An antibody meeting this site on a flagellar protein from an unclassified Clostridium faces a mixed chemical problem. Helices and loops present acids, lysines and amides alongside a few hydrophobic side chains, and any polar group the binder buries gives up water and needs a partner in return.

Target sequence: MNFKKCLRCGCFFSSIDDICPNCAPKDNFEMSKLKNFLTNQVEDASVADISKGTGIDESNINRFMNNKDFIKAVKKEKNNIDINL

Starting antibody Fv: VH: EVQLQESGPSLVKPSQTLSLTCSVTGDSVTSGYWSWIRKFPGNKLEYMGYINRDGDTYYHPSLKSRISITRDTSKNQYYLQLNSVTTEDTATYYCARSSRGYWGQGTSVTVSS VL: DIVLTQSPATLSVTPGDSVSLSCRASQSISTFLHWYQQKSHESPRLLIKYASILESGIPSRFSGSGSGTDFTLSINSVETEDFGMYFCQQSYRRPATFGGGTKLEIK

Backbone model:
């Protein structure tokens, strides 16, 4: 068994996952919200703008954008992702 | 400083094709979303569509059958083509990078016999 | 399409008055609402992005609030340069749509 520090709350838990069970529902909700924004994007937006418009912390947006499964799901619905840094 | 400038005819006959050019300076037309927006008499604004950094386009559903947005990266320009115009297409046409607050000055187009 | 309804259609005020302009969305758009000012013979000018974030260079007398379906643009102590048209625009779902506008005019 591997002990991990939750990337969202910092609590230690036993799993191969990076997000603890208490944080997982909020994390999933925020990923769904970000996916909806990215697949329906009207114009490019910075991480700061996305954070203000979605209510998702920039650190979590950056973490989601580095998650290969998340990006794959977004690209399946859209040919590219336009975030202007 | 990013600047956009529309150019094209001010008068087009019904059933013809309206063609407009947006000339961009200060940024590349491949750097983001570049859009066309028009303002009708009576102050109603319509978002017509965009071309994004990969050259993918999106068009307003009501225009999809007759609109085309293209670009020429070597000239740093992007274009609007609207086929089969009617008098209802009379409007001021803007090119825009509206997420950054950059708009052209607008060009008035009248569709009339 | 998401319909944005602006009210009132015309607002007549004296410089120095404080005013509020309304924009209502036909479905929730979270905070993906932006406010533009357009004066005669000028291009639209971005004032407020994402419901409440003041664009750089815009006077602090402008502010925005709201989320979901109800949004407000407020101007504290209207100045003569503020008269013109005001539009809201949503960027939540394609196609982007604009409100019908509010004309702010001198009484």
């Amino acid at each position: 068994m591997n002990f991990k520090k939750c990337l969202r709350c910092g609590c230690f838990f036993s799993s191969i996952d990076d997000i603890c069970p208490n944080c997982a529902p909020k994390d999933n909700f925020e990923m769904s919200k970000l996916k909806n924004f990215l697949t329906n994007q009207v114009e490019d937006a910075s991480v700061a703008d996305i954070s203000k418009g979605t209510g998702i912390d920039e650190s979590n947006i950056n973490r989601f954008m580095n998650n290969k499964d998340f990006i794959k799901a977004v690209k399946k619905e859209k040919n590219n992702i336009d975030i202007n840094l | 400083e990013v600047q956009l400038q529309e150019s094209g005819p001010s008068l087009v006959k019904p059933s013809q094709t309206l063609s407009l050019t947006c000339s961009v300076t200060g940024d590349s037309v491949t750097s983001g979303y570049w859009s066309w927006i028009r303002k009708f008499p009576g102050n109603k604004l319509e978002y017509m569509g965009y071309i994004n950094r990969d050259g993918d386009t999106y068009y307003h559903p009501s225009l999809k059958s007759r609109i085309s947005i293209t670009r020429d990266t070597s000239k740093n320009q992007y274009y609007l083509q609207l086929n089969s115009v009617t008098t209802e297409d009379t409007a001021t046409y803007y090119c825009a990078r509206s997420s950054r607050g950059y708009w052209g000055q607008g060009t008035s187009v009248t569709v009339s016999s | 399409d998401i319909v944005l309804t602006q009210s009132p259609a015309t607002l007549s005020v004296t410089p120095g008055d404080s005013v509020s302009l309304s924009c209502r969305a036909s479905q929730s758009i979270s905070t993906f609402l932006h406010w533009y000012q357009q004066k005669s013979h000028e291009s639209p000018r971005l004032l407020i992005k994402y419901a409440s974030i003041l664009e750089s260079g815009i006077p602090s007398r402008f502010s925005g609030s709201g989320s979901g379906t109800d949004f407000t643009l407020s101007i504290n102590s209207v100045e003569t340069e503020d008269f013109g048209m005001y539009f809201c625009q949503q960027s939540y779902r394609r196609p982007a749509t604009f409100g019908g506008g509010t004309k702010l005019e001198i009484k």

Numbering runs sequentially along each chain, not by an antibody scheme. Binder residues are labelled VH or VL, and unlabelled ones belong to the target. Each variant is compared with the parent, the best design so far. All structures and effects here are computed predictions, and real binding may differ.

At the start, VH faces the target loop carrying Val42, Glu43 and Asp44, and also reaches Asn80 and Asp82. VL lies mainly against the helical residues Asn36, Phe37 and Asp49 to Thr54.

## VH position 100

With proline in place of VH Arg100, predicted binding is unchanged. The arginine only grazes target Asn84, and the proline only grazes Glu43. Elsewhere, hydrogen bonds form to Gln41 and Glu43 while one to Lys78 disappears, perhaps an even exchange. The parent stays.

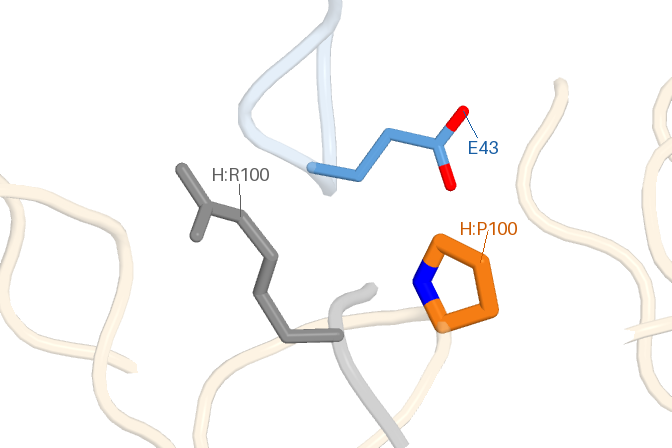
Proline in place of VH Arg100 near Glu43, with the old binder laid onto the new pose, the old side chain gray, the new one orange and target residues blue. Dashes in these pictures mark polar contacts in a single prediction; the text goes by what most predictions agree on, which may be fewer bonds.

## VH position 32

Once tyrosine is in place of VH Gly32, the binder is expected to grip about as tightly as the parent. A glancing contact with target Asp44 becomes real packing, but a ring against a carboxylate probably earns little. Glycine remains.

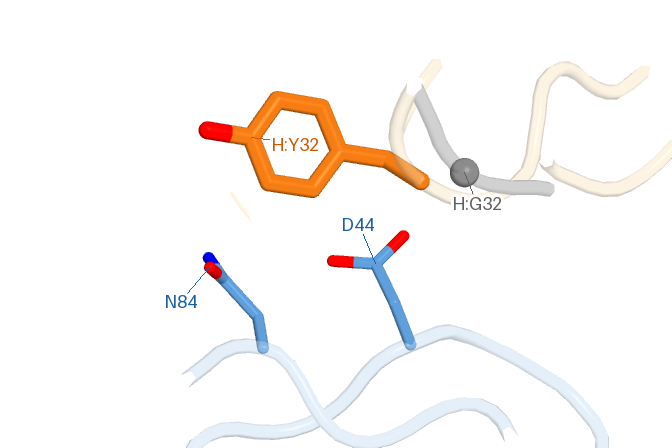
Tyrosine in place of VH Gly32, with target Asp44 and Asn84.

## VL position 31

The predicted effect of serine in place of VL Thr31 is an improvement. Threonine barely reaches target Lys52 and Gly53, whereas serine packs on Gly53 and forms a backbone-to-backbone hydrogen bond with it. Glycine leaves the helix backbone accessible, and dropping threonine's methyl plausibly lets CDR-L1 come closer. VH also gains hydrogen bonds to Gln41 and Asp44, although VH Asp54 now sits near the like charge of Asp82. This variant becomes the parent.

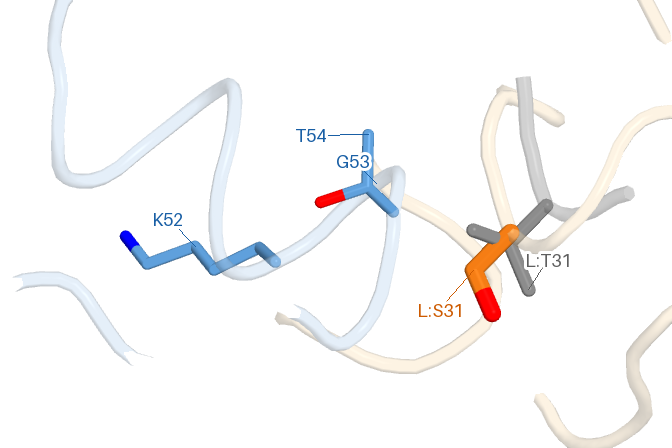
Serine in place of VL Thr31, with target Lys52, Gly53 and Thr54.

## VH position 33

With histidine in place of VH Tyr33, binding probably persists unchanged. Tyrosine packs across target Val42, Glu43, Asp44 and Asp82, hydrogen bonding to the last two. Histidine keeps most of this, trading packing on Val42 for hydrogen bonds to the loop backbone. Another polar ring seems able to do the job, but tyrosine is retained.

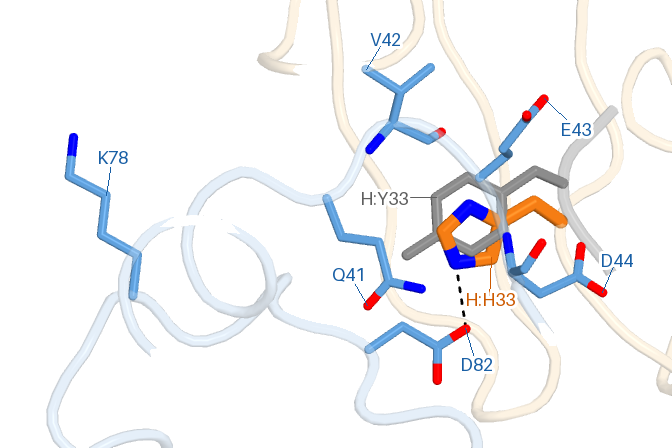
Histidine in place of VH Tyr33, with target Gln41 to Asp44, Lys78 and Asp82.

## VH position 98

In the variant with histidine in place of VH Ser98, the modelled interaction is preserved. Serine hydrogen bonds to target Glu43, while histidine merely brushes Val42 and Glu43, and VH Ser99 loses its bond to Glu43 too. These bonds may be worth little more than those Glu43 can make with water. The change is dropped.

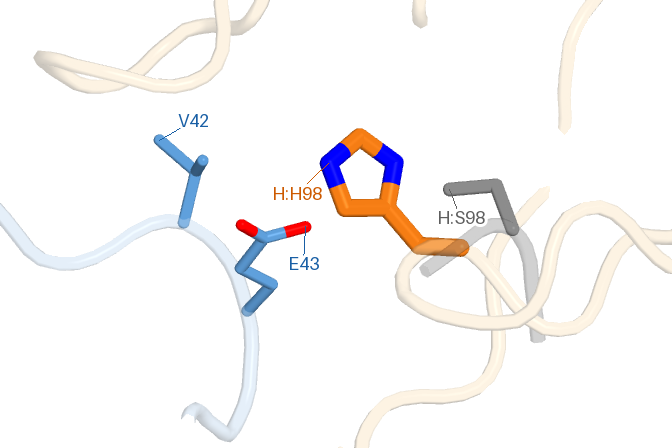
Histidine in place of VH Ser98, with target Val42 and Glu43.

## VL position 96

Arginine in place of VL Ala96 gives a looser predicted grip. Alanine packs on target Val42. Arginine keeps that contact and adds packing and a salt bridge with Glu43, but VH Tyr33 and VH Tyr50 lose their hydrogen bonds to the same loop. A long, charged side chain probably crowds the space around the valine, costing more than the ion pair returns. Alanine stays.

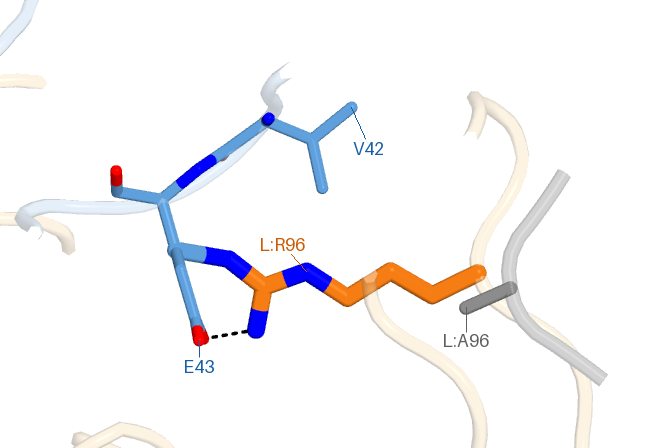
Arginine in place of VL Ala96, with target Val42 and Glu43.

## VL position 53

Leucine in place of VL Ile53 registers no change in predicted affinity. It packs on target Lys52, which isoleucine only skims in the parent, while VH Ser99 loses its hydrogen bond to Glu43. Either isomer seems adequate beside a flexible lysine, and isoleucine is kept.

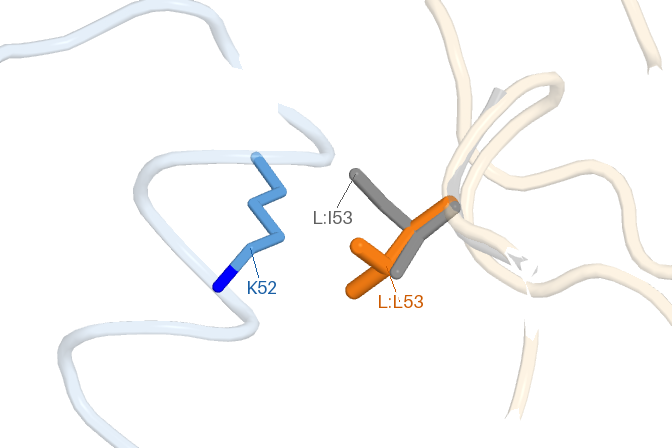
Leucine in place of VL Ile53, with target Lys52.

## VH position 54

Once glutamate is in place of VH Asp54, the binder should hold about as tightly as before, by prediction. A hydrogen bond to target Asn80 gives way to packing, and VH Asn52 loses its bond to Asp82. Both acids lie close to Asp82, so the extra length presumably leaves any repulsion unresolved. The parent stands.

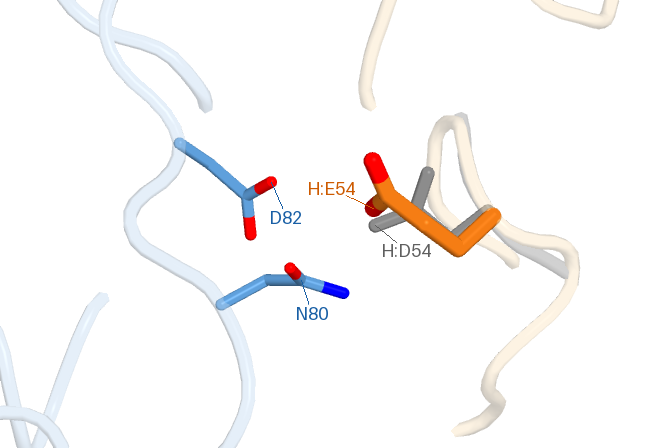
Glutamate in place of VH Asp54, with target Asn80 and Asp82.

## VL position 30

Leucine in place of VL Ser30 improves computed binding. Serine makes only faint contact with target Lys33, Gly53 and Thr54, while leucine packs on Lys33 and Thr54. Although both are polar residues, lysine's methylenes and threonine's methyl offer nonpolar surface, which leucine likely covers. Elsewhere, VL Ser91 gains packing on Val42, and VH loses contacts with Glu43 and Asp82. Leucine joins VL Ser31 in the new parent.

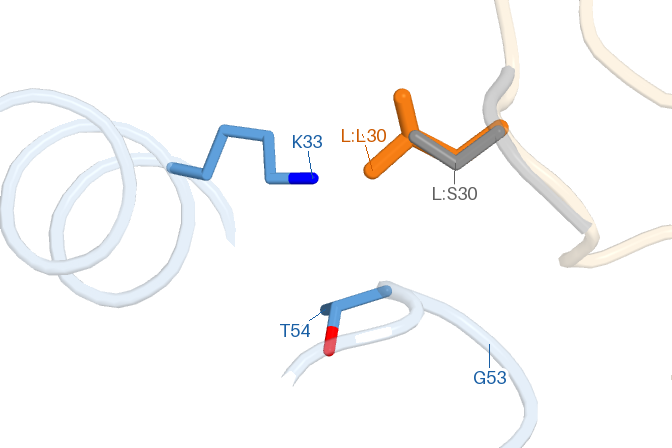
Leucine in place of VL Ser30, with target Lys33, Gly53 and Thr54.

## VL position 50

With arginine in place of VL Tyr50, predicted binding deteriorates sharply. Tyrosine lies across target Asp49, Lys52 and Gly53. Arginine forms a salt bridge with Asp49 but packs on that residue alone, and VH Tyr33 loses its hold on Asp82 and its hydrogen bond to Asp44, gaining one to Gln41. The ring's broad contact with the helix may help seat the whole Fv, which a salt bridge cannot replace. Tyrosine remains.

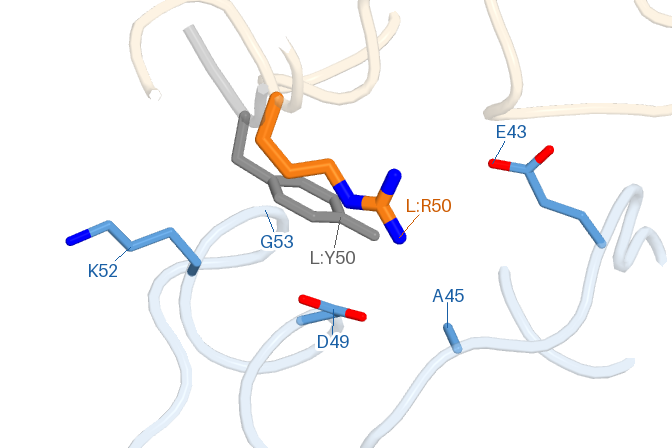
Arginine in place of VL Tyr50, with target Glu43, Ala45, Asp49, Lys52 and Gly53.

## VH position 32 with a charge

Arginine in place of VH Gly32 preserves the modelled interaction. Where glycine hardly meets target Asp44, arginine packs on it and forms a salt bridge. However, VH Arg97 and VH Arg100, both paired with Asp44 in this parent, lose their bridges, so the acid seems simply to change partners. As with tyrosine here, more contact brings no gain, and glycine stays.

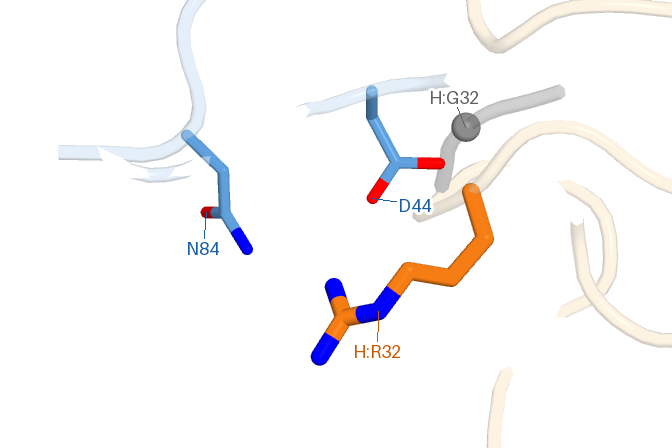
Arginine in place of VH Gly32, with target Asp44 and Asn84.

## VL position 92

Tryptophan in place of VL Tyr92 makes the predicted grip tighter. Tyrosine hydrogen bonds to target Asn36, whereas tryptophan packs on both Asn36 and Phe37. Covering a hydrophobic part of the helix with the larger ring probably outweighs the lost bond. This variant becomes the parent.

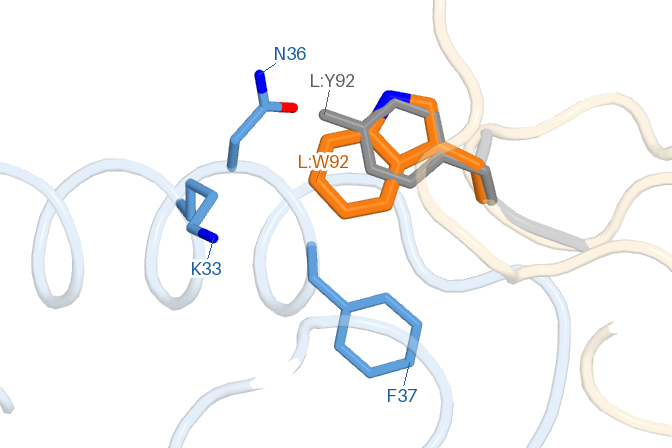
Tryptophan in place of VL Tyr92, with target Lys33, Asn36 and Phe37.

## VH position 50

For leucine in place of VH Tyr50, predicted affinity goes down. Both pack on target Val42, but leucine cannot make tyrosine's hydrogen bond to the Gln41 backbone. VL Arg94 takes over that bond, while it and VL Arg93 lose hydrogen bonds to Asn40. The position appears to need a polar tip as well as a nonpolar face. Tyrosine is kept.

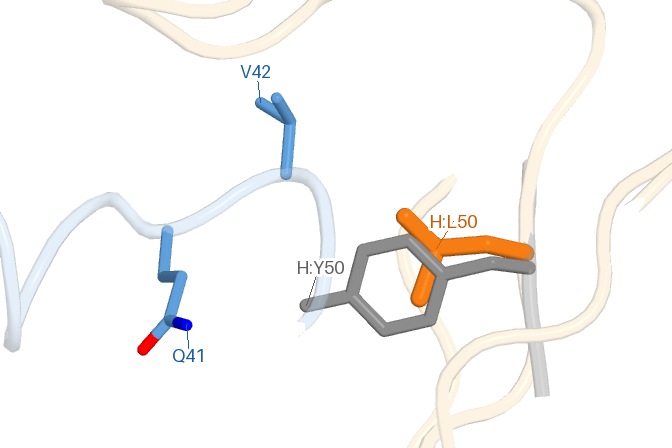
Leucine in place of VH Tyr50, with target Gln41 and Val42.

## VH position 33 with a charge

Once arginine is in place of VH Tyr33, the binder is expected to grip more loosely than the parent. Arginine gains a salt bridge with target Asp82 and hydrogen bonds to the Gln41 and Val42 backbone, but gives up tyrosine's contacts with Asp44 and approaches the positive Lys78. VH Tyr50 also loses its hold on Gln41 and Val42. Since histidine is tolerated, a largely uncharged ring seems to suit this spot better than a flexible cation. The parent stays.

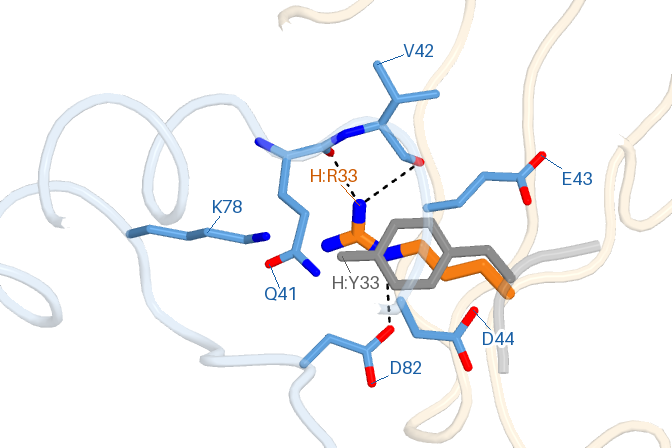
Arginine in place of VH Tyr33, with target Gln41 to Asp44, Lys78 and Asp82.

## VH position 56

The computed effect of threonine in place of VH Asp56 is neutral. Each only grazes target Asn80, suggesting a peripheral position, and a new hydrogen bond from VH Ser98 to Glu43 makes no evident difference. Aspartate remains.

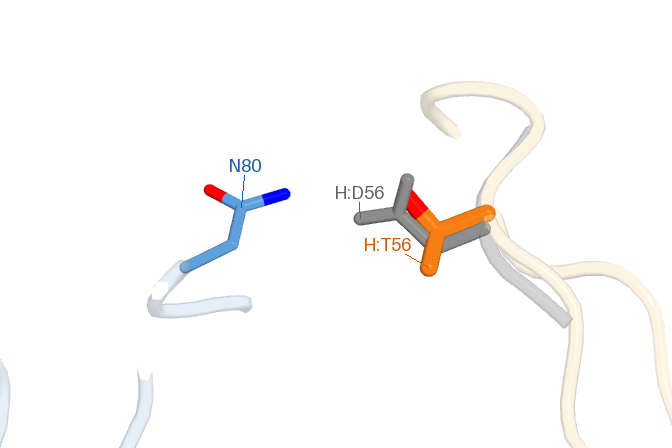
Threonine in place of VH Asp56, with target Asn80.

## What this target asks of a binder

The best design carries VL Leu30, VL Ser31 and VL Trp92. It is predicted to bind far better than the start, with a confidently modelled interface.

Final sequence: VH: EVQLQESGPSLVKPSQTLSLTCSVTGDSVTSGYWSWIRKFPGNKLEYMGYINRDGDTYYHPSLKSRISITRDTSKNQYYLQLNSVTTEDTATYYCARSSRGYWGQGTSVTVSS VL: DIVLTQSPATLSVTPGDSVSLSCRASQSILSFLHWYQQKSHESPRLLIKYASILESGIPSRFSGSGSGTDFTLSINSVETEDFGMYFCQQSWRRPATFGGGTKLEIK

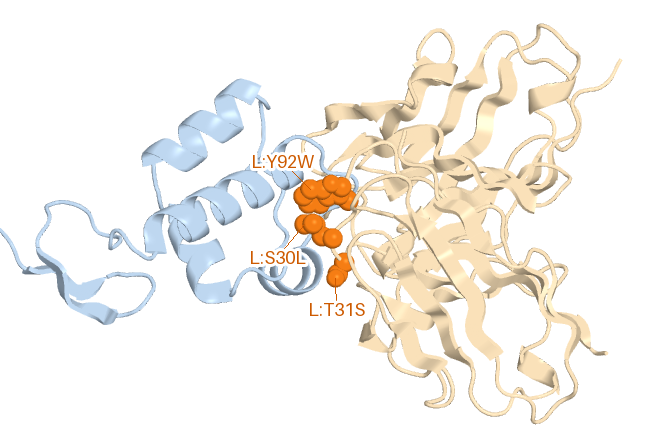
The final complex, with the target pale blue, the binder pale orange and the side chains that differ from the start as orange spheres.

On the helices, the predictions favor close packing: leucine at VL 30 against Lys33 and Thr54, a small serine at VL 31 beside Gly53, tryptophan at VL 92 on Asn36 and Phe37, and tyrosine at VL 50 across Asp49, Lys52 and Gly53. Around the Val42 loop, they favor a small residue at VL 96, tyrosine at VH 50, and tyrosine or histidine at VH 33.

VH Arg53, VH Arg97 and VH Arg100 already pair with Asp82 or Asp44, and no added arginine improves predicted binding, even though each forms a salt bridge. The predictions argue against trading a packed ring for a charge, crowding Val42, or removing the polar tip at VH 50.